Interviewer: An arginine sits at the edge of the site, among loops and short helices. It belongs to the target, a low molecular weight protein arginine phosphatase from a Clostridia bacterium.

Target: MKRILIVCTGNTCRSPMAGALAAKLAGEEFGREVEIKTAGIAAFPGAPASPQAVTVMEEKGLDLAEHAAQPVSLELVEWAELILTMTAGHKQVMLGQFPQAGQKLFTLGEYAGNPAPQEIPDPFGGTVEDYRRTAQVLEEALRGVLAVLSKEN

Starting minibinder: GKYNISRRFLVELKSETVRRVAGYAGKTPSPEEIRKVVDEYLDNVDYGKYPPLTLMNEFFELARKEFGV

What are we going on?

Designer: Every structure and binding effect here is computed, not measured. Each step is compared with the baseline, the best design so far.

Interviewer: First come p.Ile5Val, p.Phe9Gly and p.Leu13Phe. These binder residues lie along the target helix spanning Ala88 to Val93.

Designer: Predicted affinity falls sharply, and no reliable pose emerges. Losing a ring at 9 while adding one at 13 may spoil the fit, but the swaps can't be separated.

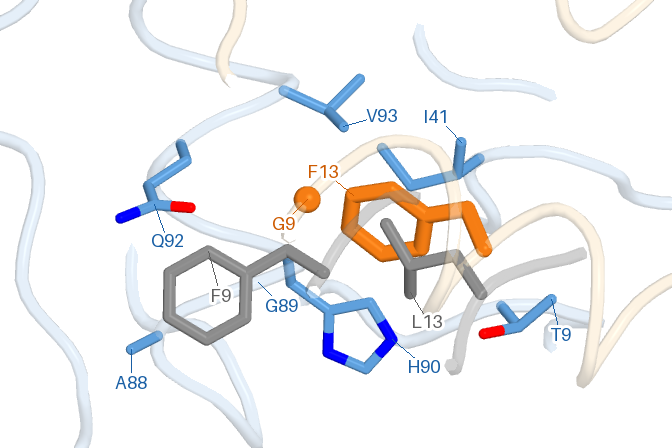
p.Leu13Phe and p.Phe9Gly near target Gly89, Gln92 and Val93, with old side chains gray, new ones orange and target residues blue. Throughout, dashed lines are the polar contacts of just the one model drawn; only those that persist from model to model count as bonds in the text.

Interviewer: Next are p.Phe9Leu, p.Val21Thr and p.Phe60Trp. Phe9 rests on target Ala88, Gly89 and Gln92, Val21 on target Phe44, and Phe60 along the target's Ala42 to Phe44 loop.

Designer: The modelled interaction gets much weaker. With the pose uncertain, there are no contacts to explain why.

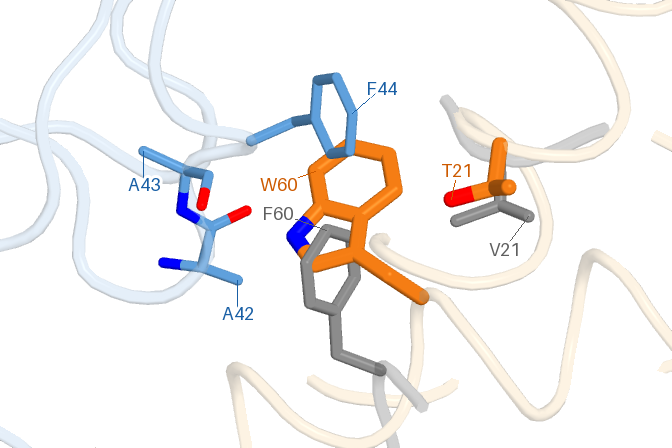
p.Phe60Trp and p.Val21Thr beside target Ala42, Ala43 and Phe44.

Interviewer: What about p.Arg20Glu? In the binder's first helix, Arg20 touches target Thr9 and Phe124, forms a salt bridge with Asp122 and lies near Arg14.

Designer: Predicted affinity rises greatly, making this the baseline. Glu20 keeps the Phe124 contact and hydrogen-bonds to the target's Gly10 backbone. That bond and relief from repulsion by Arg14 probably outweigh having an acid near Asp122.

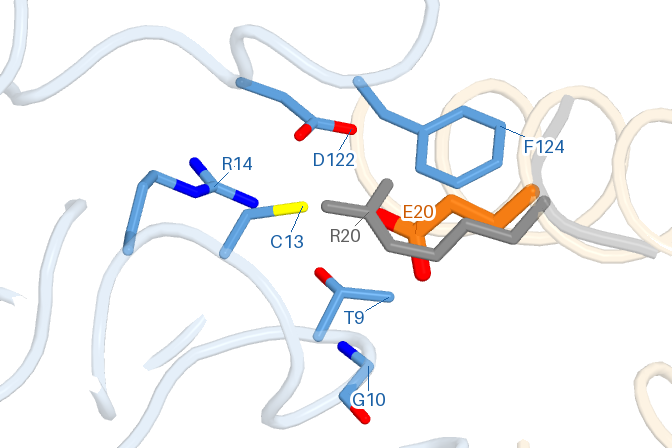
p.Arg20Glu among target Gly10, Arg14, Asp122 and Phe124.

Interviewer: Then p.Ile5Val, p.Leu53Met and p.Phe60Tyr. Ile5 touches target Gln92 and Val93, Leu53 meets Ile41, Val93, Gln97 and Phe98, and Phe60 lines the Phe44 loop.

Designer: Predicted affinity is lower. Val5 and Met53 both miss target Val93, although Met53 reaches Val72, and Tyr60 keeps only Phe44. Thinner nonpolar packing is a plausible cause.

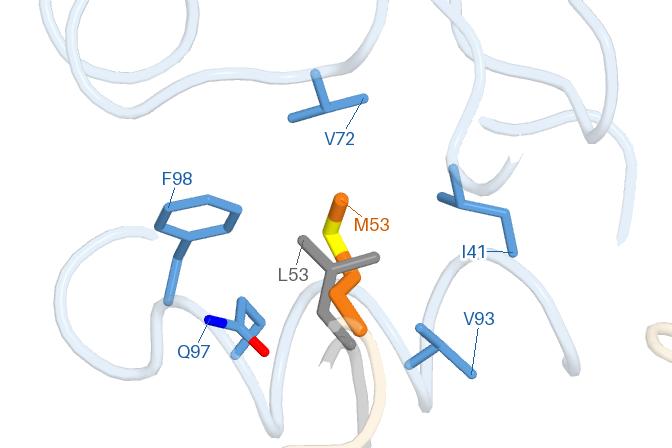
p.Leu53Met near target Ile41, Val72, Val93, Gln97 and Phe98.

Interviewer: And p.Phe60Arg alone, replacing the third-helix ring against target Ala42, Ala43 and Phe44?

Designer: Predicted affinity is about level, so the baseline stands. Arg60 lies against Ala42 and Phe44 and hydrogen-bonds to Ala43's backbone. Its long stem and polar tip apparently make up for the ring.

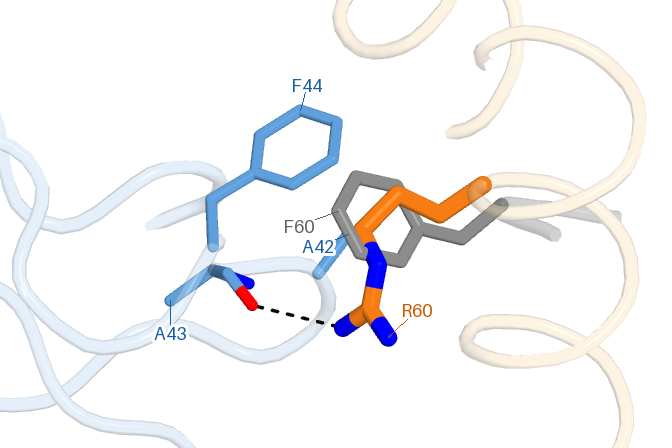
p.Phe60Arg along target Ala42, Ala43 and Phe44.

Interviewer: One helical turn on, binder Arg64 leans on target Phe44. What does p.Arg64Lys do?

Designer: The modelled interaction hardly changes, and the swap is left behind. Lysine touches the same ring, so either long stem seems adequate.

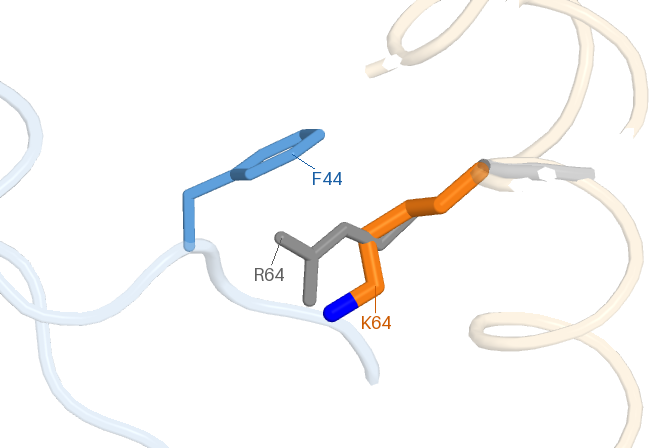
p.Arg64Lys beside target Phe44.

Interviewer: Now p.Gly23Val, where the binder's first helix only grazes target Phe124.

Designer: Predicted affinity falls a long way. Val23 does meet Phe124, but binder Glu16 loses packing against target Asp122, and binder Thr17 against Ala42. The side chain may nudge the helix out of place, and valine also suits helices rather poorly.

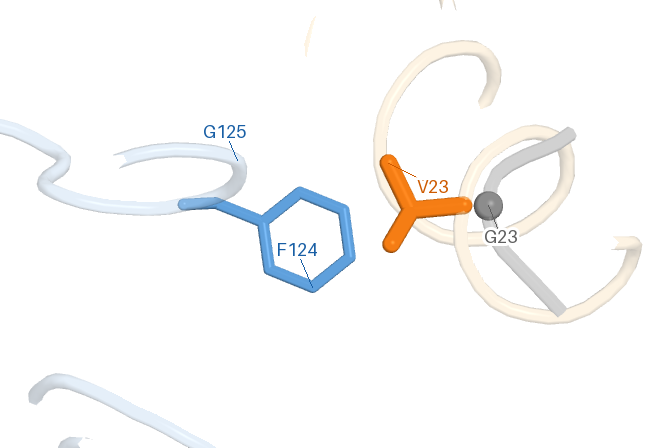
p.Gly23Val next to target Phe124 and Gly125.

Interviewer: Take p.Leu13Val, p.Tyr50Ile and p.Phe60Arg together. Leu13 sits against target Ile41, Gly89, His90 and Val93, Phe60 against the Phe44 loop, and Tyr50, in a binder loop, has no lasting partner.

Designer: The modelled interaction gets stronger, and all three enter the baseline. Val13 keeps leucine's partners, Arg60 bonds to Ala43's backbone, and Ile50 stays out of contact. Binder Glu16 gains a hydrogen bond to target His90. Perhaps the smaller valine lets the helix settle, though no step isolates it.

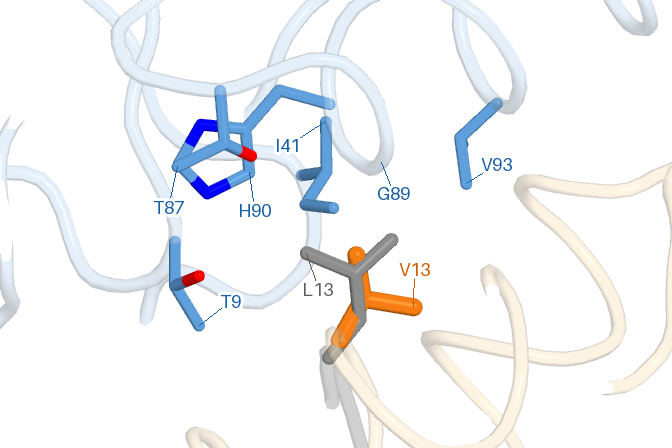
p.Leu13Val among target Ile41, Gly89, His90 and Val93.

Interviewer: How about p.Phe9Gln, p.Glu16Lys and p.Arg60Asp? Glu16 hydrogen-bonds to target Thr9 and His90 and pairs with Arg14. Phe9 covers the Gly89 patch, and Arg60 holds the Phe44 loop.

Designer: Predicted affinity is far lower, with no trustworthy pose. Lysine could repel Arg14, but the other swaps remove packing surface and may contribute too.

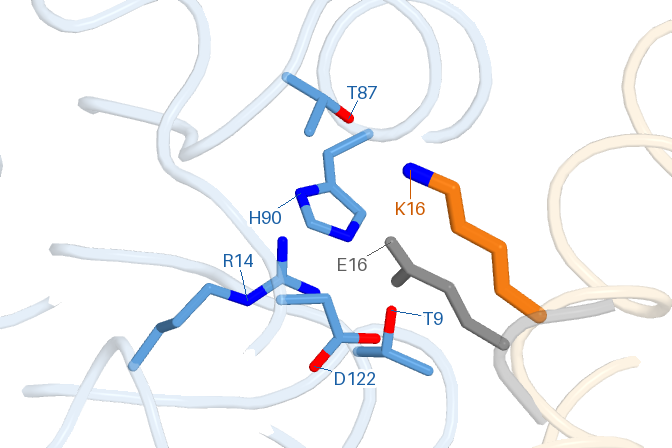
p.Glu16Lys near target Thr9, Arg14, His90 and Asp122.

Interviewer: Next, p.Val13Leu, p.Arg60Phe and p.Arg64Lys. Val13 faces target Ile41 and His90, and both arginines touch Phe44.

Designer: Predicted affinity falls. The new residues keep the same neighbours, but the bond to target Ala43 goes, as does binder Glu16's bond to His90. Exchanges at 60 and 64 are about neutral singly, which hints that valine suits position 13.

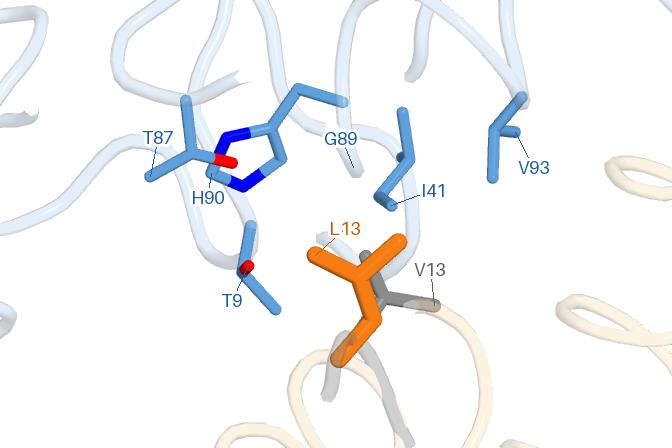
p.Val13Leu among target Ile41, Gly89, His90 and Val93.

Interviewer: What follows from p.Phe9Leu, p.Glu16Val and p.Tyr24Trp? Phe9 lies by target Gln92, Glu16 pairs with Arg14, and Tyr24 rests on Phe44.

Designer: A much weaker modelled interaction. The binder shifts, bringing Leu9 to target Ile41, Gly89 and His90 and Val16 to Gly10, while Trp24 stays on Phe44. Binder Glu12 takes over the links to Thr9 and Arg14, suggesting that this spot attracts an acid.

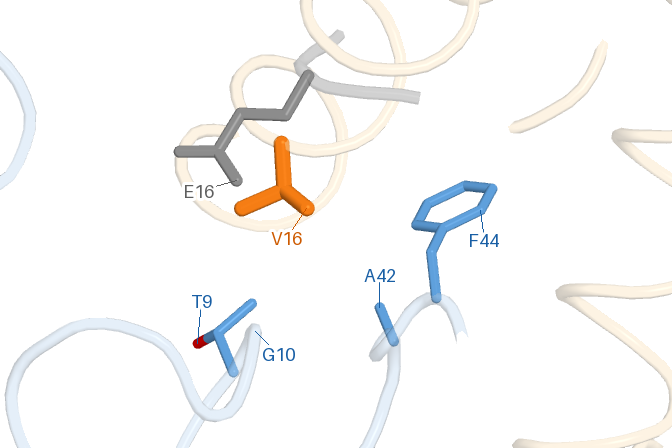
p.Glu16Val near target Thr9, Gly10, Ala42 and Phe44, with the old binder laid onto the new pose.

Interviewer: Then p.Phe9Asn, p.Glu12Leu and p.Arg19Asn. Phe9 covers target Ala88, Gly89 and Gln92, Glu12 lies near the like-charged Glu119, and Arg19 pairs with Asp122 and bonds to Phe124's backbone.

Designer: Predicted affinity falls steeply. Asn9 touches Gly89 and bonds to Gln92, Leu12 finds no steady partner, and Asn19 keeps only the backbone bond. Losing the ring and salt bridge probably costs more than easing the repulsion returns.

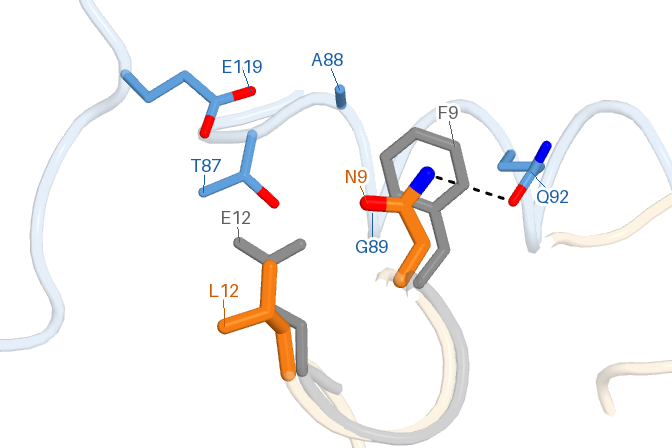
p.Phe9Asn and p.Glu12Leu near target Ala88, Gly89, Gln92 and Glu119.

Interviewer: And p.Glu16Ile, p.Thr17Val and p.Glu20Ala? Both glutamates touch target Thr9, Glu16 also pairs with Arg14, and Thr17 just brushes Thr9 and Ala42.

Designer: Predicted affinity is much lower, and the placement is unreliable. Phosphate-binding loops welcome negative groups, so removing both acids beside this one is the likely trouble.

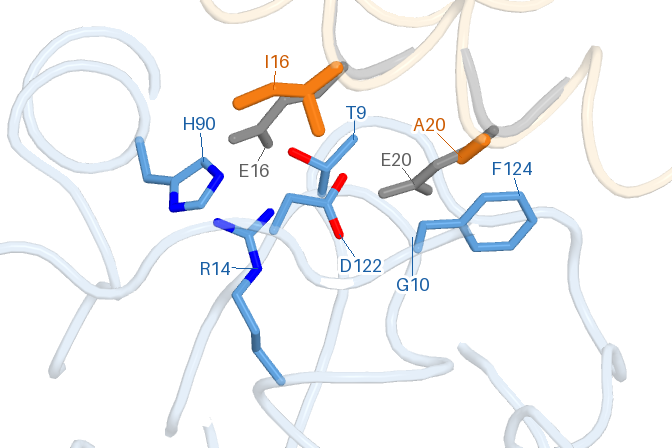
p.Glu16Ile and p.Glu20Ala near target Thr9, Arg14 and Phe124, with the variant laid onto the earlier design's pose.

Interviewer: Now p.Glu16Arg, p.Gly23Trp and p.Arg60Lys. Glu16 links target Thr9, Arg14 and His90, Gly23 skims Phe124, and Arg60 bonds to Ala43.

Designer: The modelled interaction gets weaker. Arg16 pairs with target Asp122 and bonds to Thr12, but sits near Arg14's positive charge, which may offset those gains. Lys60 keeps arginine's contacts, and Trp23 reaches target Pro51. The loss is smaller than with Val23, so bulk alone can't explain position 23.

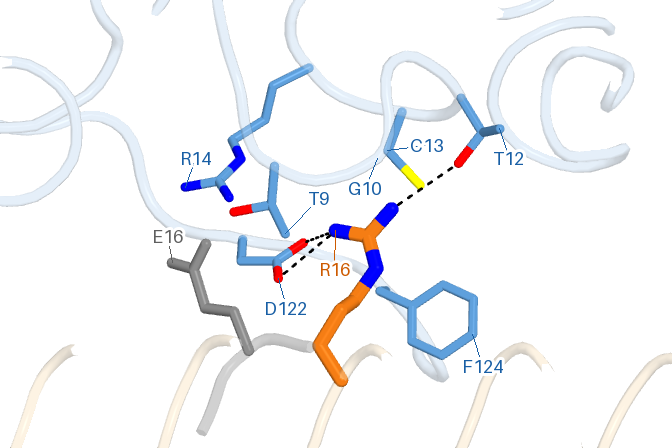
p.Glu16Arg among target Thr12, Arg14, Asp122 and Phe124.

Interviewer: What of p.Arg64Lys on the present baseline, where Arg64 still meets target Phe44?

Designer: Predicted affinity is essentially unchanged, and Arg64 stays. Lys64 keeps the contact, again suggesting that the stem matters more than the tip.

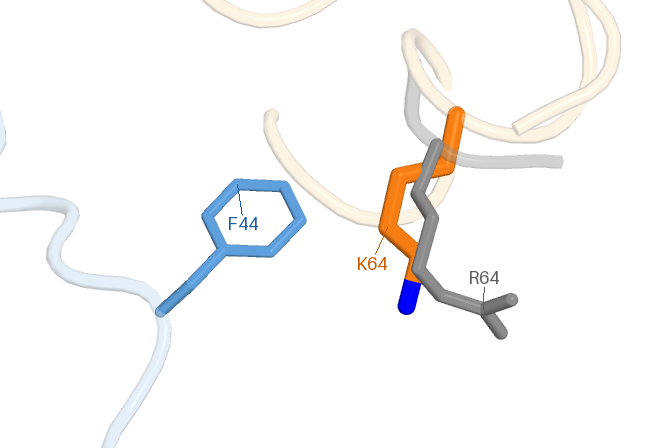
p.Arg64Lys against target Phe44.

Interviewer: Consider p.Arg19Lys, p.Leu53Gly and p.Arg60Met. Arg19 pairs with target Asp122, Leu53 nestles among Ile41, Val72, Gln97 and Phe98, and Arg60 bonds to Ala43.

Designer: Predicted affinity falls heavily, and no dependable pose remains. Glycine would leave that hydrophobic patch uncovered and could loosen the helix, though the other swaps may share the blame.

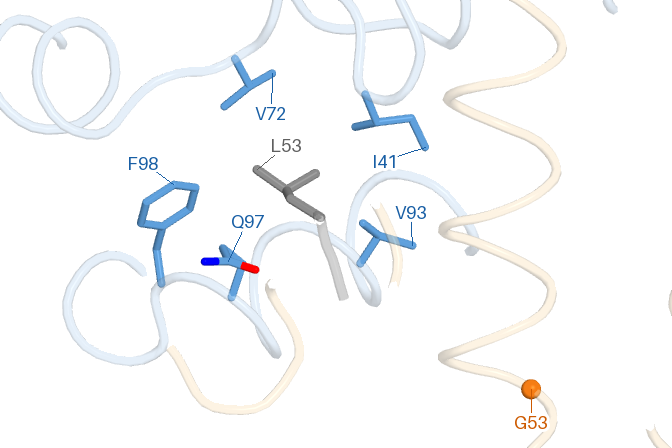
p.Leu53Gly near target Ile41, Val72, Gln97 and Phe98, with the variant laid onto the earlier design's pose.

Interviewer: And p.Pro52Gly, p.Leu53Ala and p.Arg60Leu? Pro52 touches target Val93, Gly96 and Gln97, Leu53 covers the adjoining patch, and Arg60 holds the Phe44 loop.

Designer: The modelled interaction gets far weaker. Gly52 and Ala53 make no stable contact, and Leu60 touches target Ala42 and Phe44 without the backbone bond. The start of the third helix seems to need bulk to stay seated.

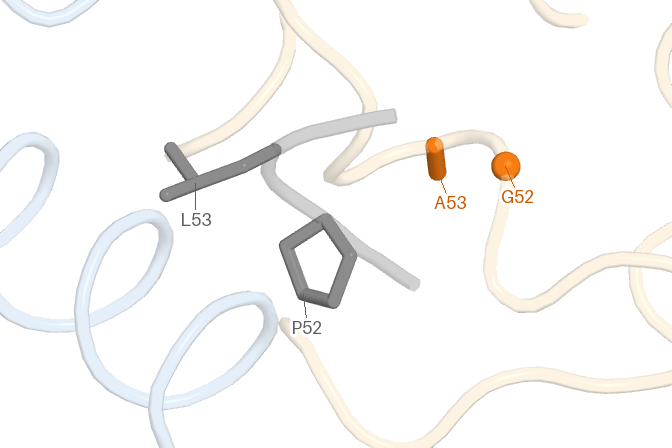
p.Leu53Ala and p.Pro52Gly, with the old binder laid onto the new pose and no target residue close enough to draw.

Interviewer: Which design comes out best?

Designer: The one carrying p.Leu13Val, p.Arg20Glu, p.Tyr50Ile and p.Phe60Arg. Its predicted affinity is far higher than the starting design's, and its interface is modelled with confidence.

Final sequence: GKYNISRRFLVEVKSETVREVAGYAGKTPSPEEIRKVVDEYLDNVDYGKIPPLTLMNEFRELARKEFGV

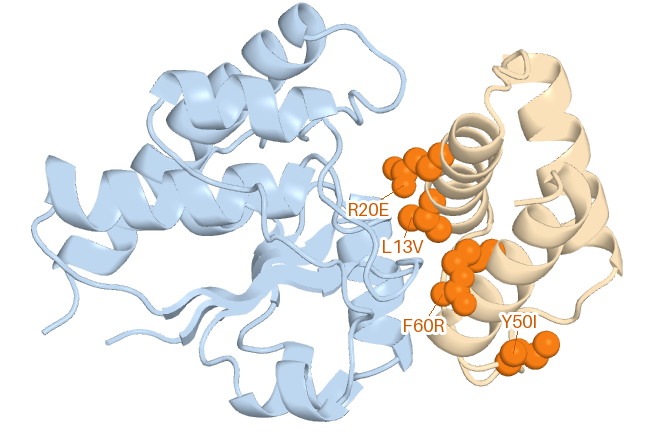
The whole final complex, target pale blue and binder pale orange, with side chains that differ from the start as orange spheres.

Interviewer: So what does this target want from a binder?

Designer: The predictions favor acids at binder positions 16 and 20, near target Thr9 and Arg14, with the firmest evidence for Glu20. Binder Arg19 supplies a partner for target Asp122. They also favor binder Phe9 and a compact Val13 against the target's Gly89 region, and Pro52 and Leu53 on the surface from Val93 to Phe98, though these preferences come from combined swaps. Target Phe44 accepts arginine or phenylalanine at binder position 60, and arginine or lysine at 64. The predictions argue against positive charge beside target Arg14, valine in place of binder Gly23, and shrinking binder residues 9, 52 or 53.